# A Ranked Series of Nanobody Variants Against a Haloechinothrix PASTA Domain-Containing Protein

The starting design was a nanobody modelled with all three complementarity-determining regions (CDRs) against a loop-rich surface of a PASTA domain-containing protein from Haloechinothrix. All structures and binding outcomes were computational estimates, and none was measured.

Target sequence: MSGQLPEITEVPDVVGFDAREACAIVRSAGLVPYGPDYTAEPESGVVMAQAPIANAGAECGAAVFLWAARGGHAHEPGPPEKDPGKTLEPA

Starting design: QLQLVESGGGLVQAGGSMRLSCAASGFSDILVMGWHRQAPGKQRELVAKITRYVALYDDSVKGRFTISRDNTKNTVYLQMNSLKVEDTAVYYCAARAYEGGSLADYWGQGTQVTVSS

The two are predicted to dock like this:
Amino acid sequence: MSGQLPEITEVPDVVGFDAREACAIVRSAGLVPYGPDYTAEPESGVVMAQAPIANAGAECGAAVFLWAARGGHAHEPGPPEKDPGKTLEPA
Amino acid sequence: QLQLVESGGGLVQAGGSMRLSCAASGFSDILVMGWHRQAPGKQRELVAKITRYVALYDDSVKGRFTISRDNTKNTVYLQMNSLKVEDTAVYYCAARAYEGGSLADYWGQGTQVTVSS
């Protein structure tokens, strides 16, 4: 038996998602999330970059490298404060 | 000035459909747009969010709700089908964007969705 081709999938676009969400999406695509240089996958922060780029072809089981960093603001649980005509920010 | 403006909320019968829209203005680079909801006495929860290509849904709405995004208009939509009474909530638009070299989350004012049985 010969001629089996590896299963191919597309690298998902996860830049901008929280790290845990990004990793779950990468796994759902049949790929394996890591931090840079095969370090442990990020568990916190926001994904700022990925490799390979979104929509690249990859073999199932291939690595996706994620760079995560803290965002530029703090989260506050609960309903947002509101004023008409303003963007509300968690604080 | 940076704004997120929701529209499309209101009253609908259970089993019905509704489409929410959120127009973002003043943003230069939006990475993620999405919808959260908050029912009285509960914490705000994610409903759905989308990058340029990839949508993420809360399990409670999978198969019933569809998020889509028009990147040329910086507008996100939430098509809600097979609505249930438990979908009743204030729905907030959210955007995660770079502004002034910083990544931050921005929120709309919210639009009420009421599902009657």
């Amino acid at each position: 038996m010969s001629g089996q081709l590896p299963e191919i999938t597309e690298v998902p676009d996860v830049v901008g998602f929280d790290a845990r969400e990004a990793c779950a999406i990468v796994r759902s695509a049949g790929l394996v999330p890591y931090g840079p240089d095969y370090t442990a996958e990020p568990e916190s922060g926001v994904v700022m970059a990925q490799a390979p780029i979104a929509n690249a072809g990859a073999e199932c089981g291939a690595a996706v490298f994620l760079w995560a960093a803290r965002g530029g603001h703090a989260h506050e649980p609960g309903p947002p404060e509101k004023d008409p005509g303003k963007t509300l920010e968690p604080a | 000035q940076l704004q997120l403006v929701e529209s499309g909320g209101g009253l609908v019968q259970a089993g019905g459909s509704m489409r929410l829209s959120c127009a973002a203005s003043g943003f230069s680079d939006i990475l993620v747009m999405g919808w959260h909801r908050q029912a009285p006495g509960k914490q705000r929860e994610l409903v759905a969010k989308i990058t340029r290509y990839v949508a993420l849904y809360d399990d409670s709405v999978k198969g019933r709700f569809t998020i889509s995004r028009d990147n040329t208009k910086n507008t996100v939509y939430l098509q809600m089908n097979s609505l249930k009474v438990e979908d009743t909530a204030v729905y907030y638009c959210a955007a995660r964007a770079y502004e002034g070299g910083s990544l931050a989350d921005y929120w709309g004012q919210g639009t009420q969705v009421t599902v009657s049985s």

Residues are numbered sequentially along each chain, not by an antibody scheme. In CDR1, Leu31 and Val32 lay against target Gly16, with Val32 also meeting Phe17. CDR2 covered target Pro12, Asp13, Phe17 and the helical residues Glu21 and Ile25. CDR3 reached target Gly16, Asp18, Gly72 and the strand residues Val46 and Met48. This design served as the first lead.

1. The first trial combined L56V and L103N. Binder Leu56 had touched target Glu21 and Ile25, while Leu103 had rested on target Val46 and Met48 and shared a backbone hydrogen bond with Gly72. Our model estimated that the pair diminished binding relative to the current lead. No reliable pose emerged. Both replacements removed nonpolar surface, a plausible cost, but their effects could not be separated.

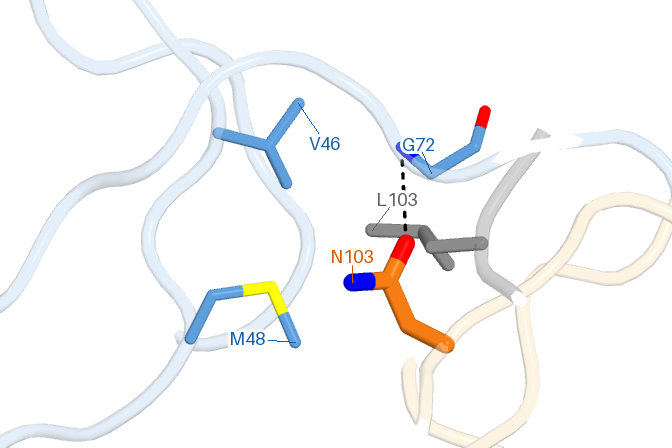
L103N beside target Val46, Met48 and Gly72, with the old side chain gray, the new one orange and target residues blue. Throughout, dashed lines are the polar contacts of just the one model drawn; the text counts only contacts that most of the models share.

2. L56F placed an aromatic ring where leucine had met target Glu21 and Ile25. The model indicated an interface of about equal strength, so the current lead stayed. Phe56 kept both contacts and reached target Phe17, while binder Lys49 gained a salt bridge to target Asp18. The site apparently accommodated the ring without rewarding it.

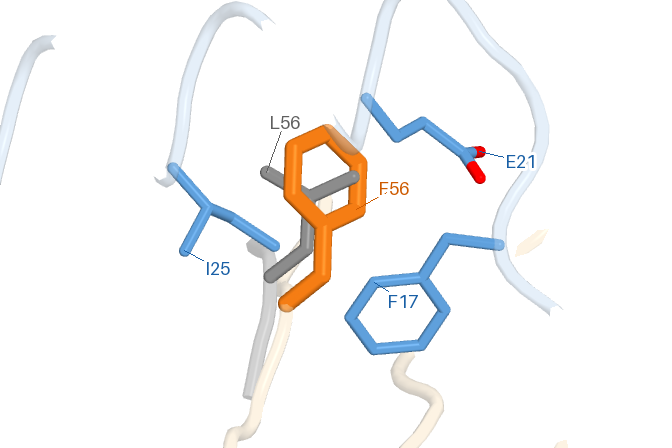
L56F with target Phe17, Glu21 and Ile25.

3. K49L replaced the CDR2 lysine that had lain against target Phe17 and formed a salt bridge with Glu21. The variant was predicted to bind less strongly than the current lead and could not be placed with confidence. Leucine cannot pair with a carboxylate, so losing the positive charge was the likely cause.

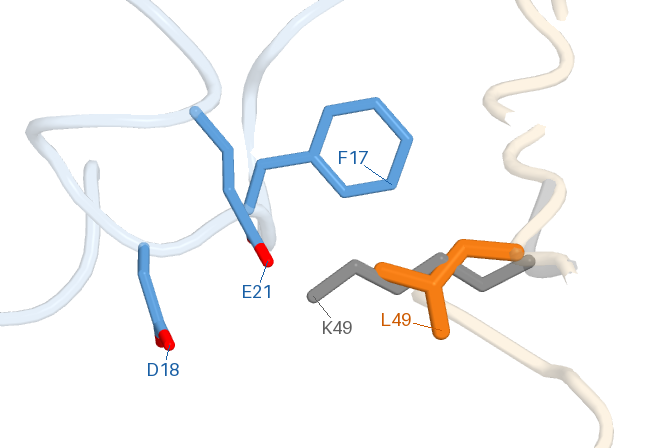
K49L, superimposed on the earlier pose, with target Phe17, Asp18 and Glu21.

4. L56H was paired with Y106I. Binder Leu56 had contacted target Glu21 and Ile25, whereas Tyr106 in CDR3 had no consistent partner on the target. Our model estimated that these replacements reduced binding, and it gave no dependable pose. Polar histidine may have suited Ile25 poorly, although an indirect effect of Y106I was also possible.

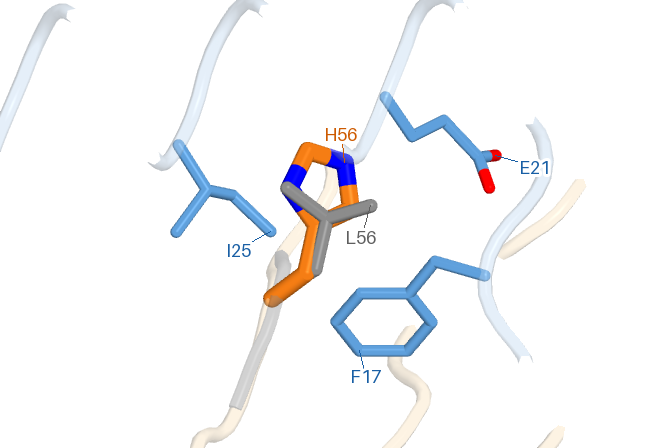
L56H, superimposed on the earlier pose, with target Phe17, Glu21 and Ile25.

5. R96Y replaced a CDR3 arginine that had hydrogen-bonded to the backbone of target Gly16, touched Val46 and formed a salt bridge with Asp18. The model indicated a weaker interface than that of the current lead, with uncertain geometry. Tyrosine, being neutral and more rigid, probably could not reproduce arginine's polar interactions.

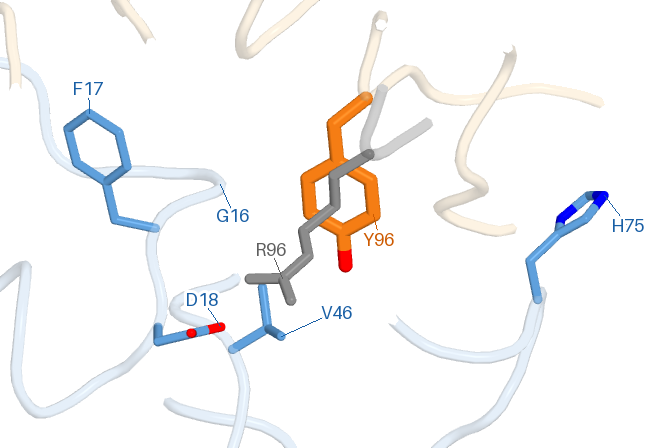
R96Y with target Gly16, Phe17, Asp18, Val46 and His75.

6. T51M and L103W enlarged two binder side chains. Thr51 in CDR2 had hydrogen-bonded to target Asp13 and touched Phe17, and Leu103 had contacted target Val46, Met48 and Gly72. In the predictions, this variant seemed to bind less strongly than the current lead. Its pose was unresolved, and crowding at either site could have been responsible.

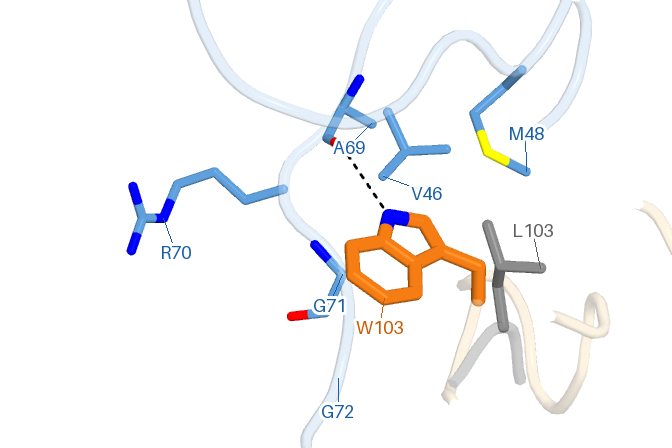
L103W with target Val46, Met48 and Ala69 through Gly72.

7. L31A shortened the CDR1 residue lying on target Gly16, and L56I moved the branch point of the side chain facing target Glu21 and Ile25. Our model estimated that together they boosted binding greatly, and the variant became the current lead. Ala31 only grazed target Val15 and Gly16, while Ile56 added target Phe17 to its contacts. The pose shifted, bringing binder Tyr53, Glu99 and Asp105 to target Asn55, His75 and Ala74, respectively, and parting binder Tyr98 from target Met48. Less bulk near Gly16 may have allowed better seating, but neither replacement could be credited alone.

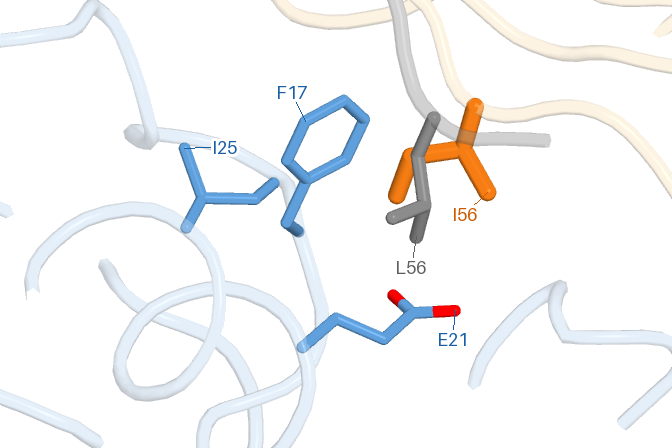
L56I with target Phe17, Glu21 and Ile25.

8. T51L replaced the threonine that, in the current lead, hydrogen-bonded to target Asp13 and touched Val14 and Phe17. The model indicated a greatly weakened interface and offered no trustworthy pose. Added bulk or the missing hydroxyl could have explained this, and the trial did not distinguish them.

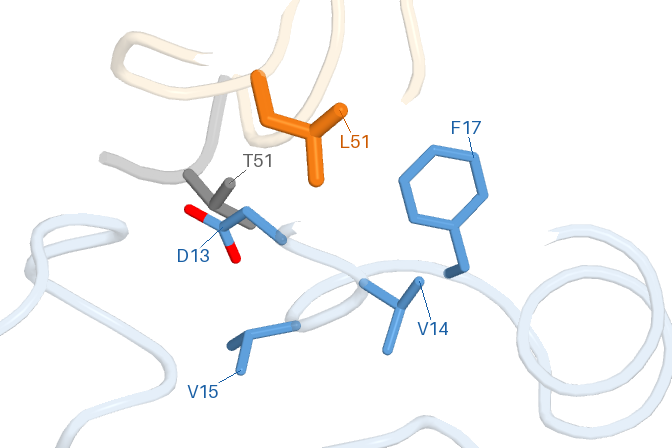
T51L with target Asp13, Val14, Val15 and Phe17.

9. R96Y was tried again, now in the current lead, where the arginine still engaged target Gly16, Asp18 and Val46. The variant was predicted to bind far less strongly, and its placement was unreliable. The shifted interface apparently still depended on the arginine's charge and reach.

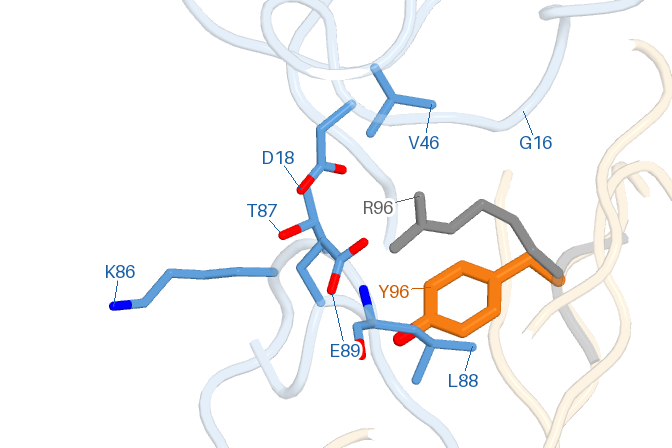
R96Y, superimposed on the earlier pose, with target residues including Gly16, Asp18 and Val46.

10. A31F put a ring in place of the methyl group that had lightly brushed target Val15 and Gly16. Our model estimated that this sharply diminished binding relative to the current lead. No convincing pose was obtained, but the result suggested little room beside this target loop.

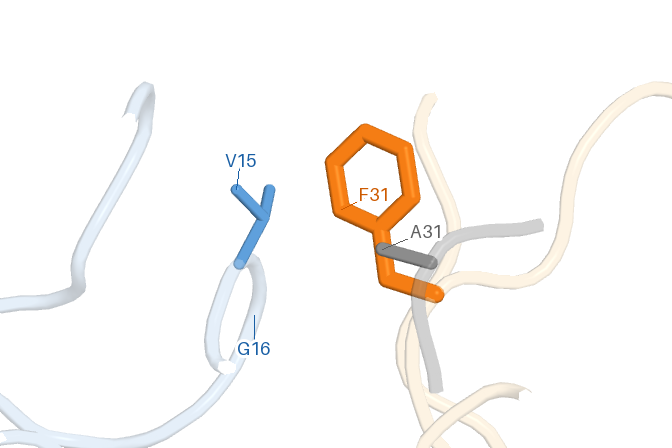
A31F with target Val15 and Gly16.

11. T51G removed the side chain of the threonine that had hydrogen-bonded to target Asp13 and contacted Val14 and Phe17. The model indicated a stronger interface, and this variant became the current lead. Gly51 made only faint contact with Phe17. Binder Lys49 gained a salt bridge to target Asp18 and packing against Glu21, although binder Arg52 lost a backbone hydrogen bond to target Asp13, and Val54 lost contact with target Asp13 and Phe17. Given the result with leucine, small size probably mattered more than the hydroxyl, perhaps by letting CDR2 settle differently.

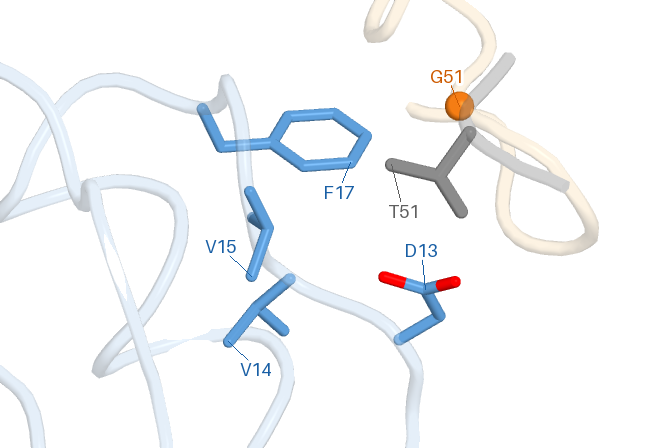
T51G with target Asp13, Val14, Val15 and Phe17.

12. Y53K replaced the CDR2 tyrosine that had leaned on target Asp13. In the predictions, the variant seemed to bind more strongly than the current lead and took its place. Lys53 formed a salt bridge with Glu10 on a target strand, and binder framework residue Trp107 gained contact with target Glu76. A flexible, positively charged side chain probably complemented this acidic patch better than a ring.

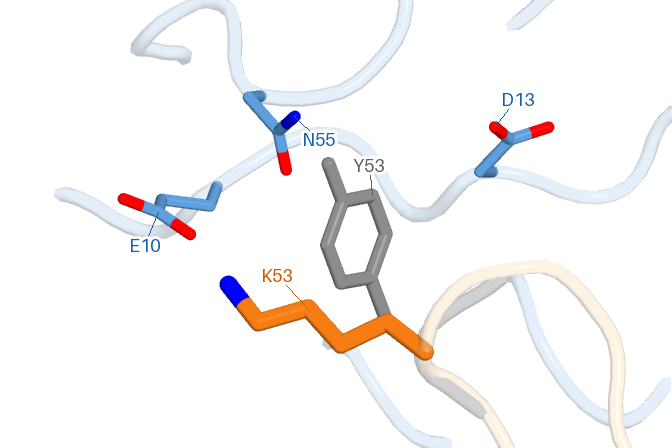
Y53K with target Glu10, Asp13 and Asn55.

13. R96A and A104T were introduced together in CDR3. Arg96 had engaged target Gly16, Asp18 and Val46, and Ala104 had rested against target Gly72. Our model estimated a large loss of binding relative to the current lead. Ala96 merely skimmed Gly16, and Thr104 scarcely met target Gly72 and Ala74. Binder Glu99, Ser102 and Asp105 also lost contacts along that target loop. Removing the arginine was a likely cause, though A104T may have contributed.

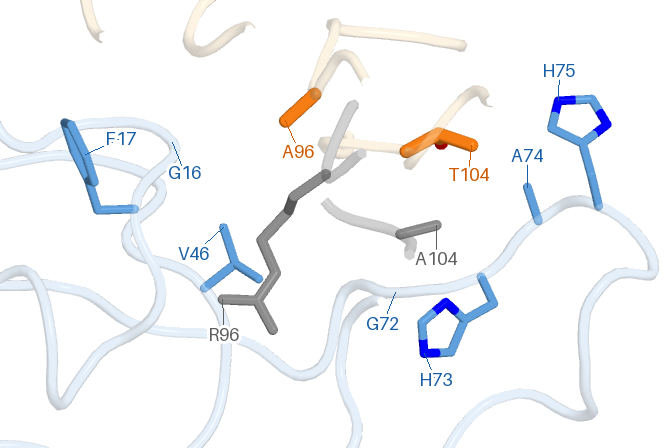
R96A and A104T with target Gly16, Phe17, Val46 and Gly72 through His75.

14. R96P exchanged the same arginine, with its links to target Gly16, Asp18 and Val46, for proline. The model indicated a far weaker interface than that of the current lead. Pro96 made no persistent target contact, and binder Ser102, Leu103 and Trp107 lost interactions with target Gly72, Met48 and His75, respectively. Besides removing the salt bridge, proline may have distorted the CDR3 backbone.

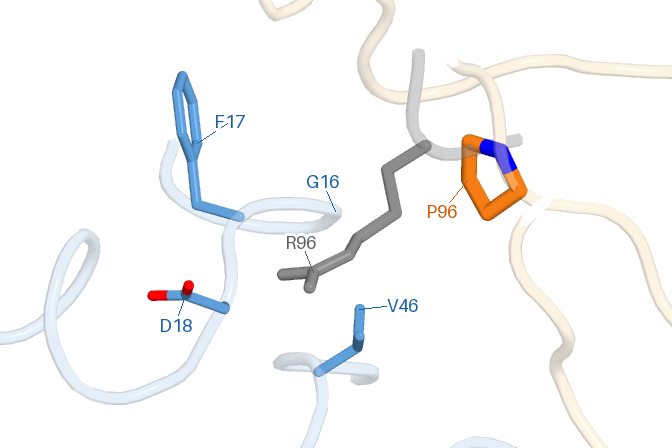
R96P with target Gly16, Phe17, Asp18 and Val46.

15. R96Q was combined with Y106L. Binder Arg96 had spanned target Gly16, Asp18 and Val46, and Tyr106 by now lay against target His75. The variant was predicted to bind far less strongly than the current lead. Gln96 only brushed Gly16 and Val46, and Leu106 had no stable partner. Binder Glu99, Ser102 and Leu103 lost hydrogen bonds, although Ala31 gained packing against target Val15. Neutral glutamine probably could not stand in for arginine, but the tyrosine's share of the loss remained unknown.

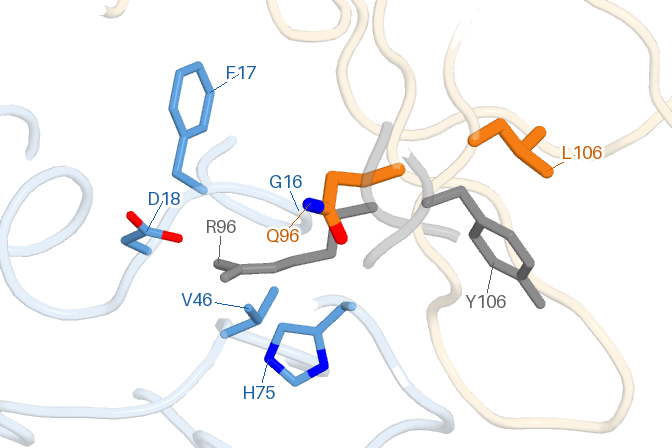
R96Q and Y106L with target Gly16, Phe17, Asp18, Val46 and His75.

16. S102M replaced a CDR3 serine that had hydrogen-bonded to the backbone of target Gly72. Our model estimated that binding was essentially unchanged, and the current lead was retained. Met102 lay against target Gly71, so new packing may have offset the lost hydrogen bond.

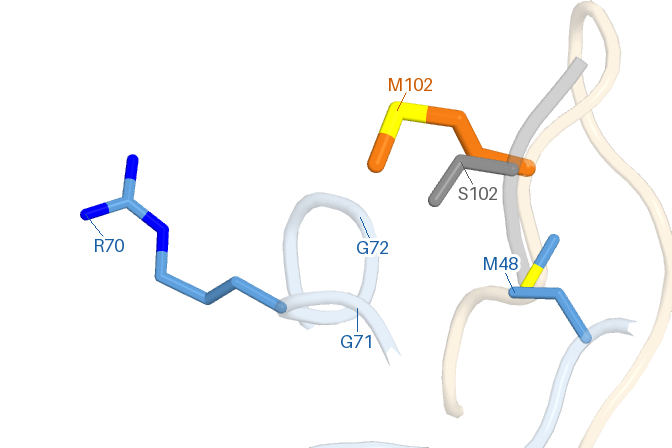
S102M with target Met48, Arg70, Gly71 and Gly72.

The highest-ranked design was that of trial 12, carrying L31A, T51G, Y53K and L56I. It was predicted to bind far more strongly than the starting design, with a confidently modelled interface.

Final design: QLQLVESGGGLVQAGGSMRLSCAASGFSDIAVMGWHRQAPGKQRELVAKIGRKVAIYDDSVKGRFTISRDNTKNTVYLQMNSLKVEDTAVYYCAARAYEGGSLADYWGQGTQVTVSS

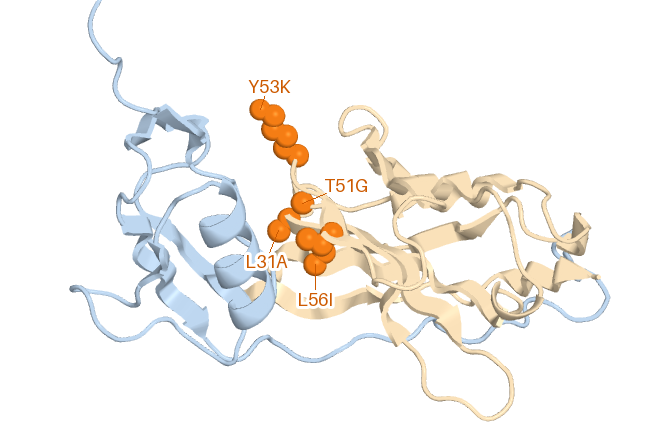
The final complex, with the target pale blue, the binder pale orange and side chains differing from the start as orange spheres.

Overall, the predictions favored positive charges facing the target's acidic residues: binder Lys49 with Asp18 and Glu21, Lys53 with Glu10, and especially Arg96 with Asp18 and the Gly16 backbone. Binder Arg52 also paired with target Asp13, but was never varied. Nonpolar contacts came from binder Ile56 against target Phe17 and Ile25, and binder Leu103 against target Val46 and Met48, although neither residue's contribution was isolated. CDR3 and the adjoining framework followed the target loop from Gly72 to Pro77, partly through backbone hydrogen bonds, with serine or methionine tolerated at binder position 102.

The predictions also favored small residues at binder positions 31 and 51, beside the target loop from Asp13 to Phe17, even at the expense of direct contacts. They argued against bulk at those two sites, against removing the charge of Lys49, and against every variant tried that lacked Arg96.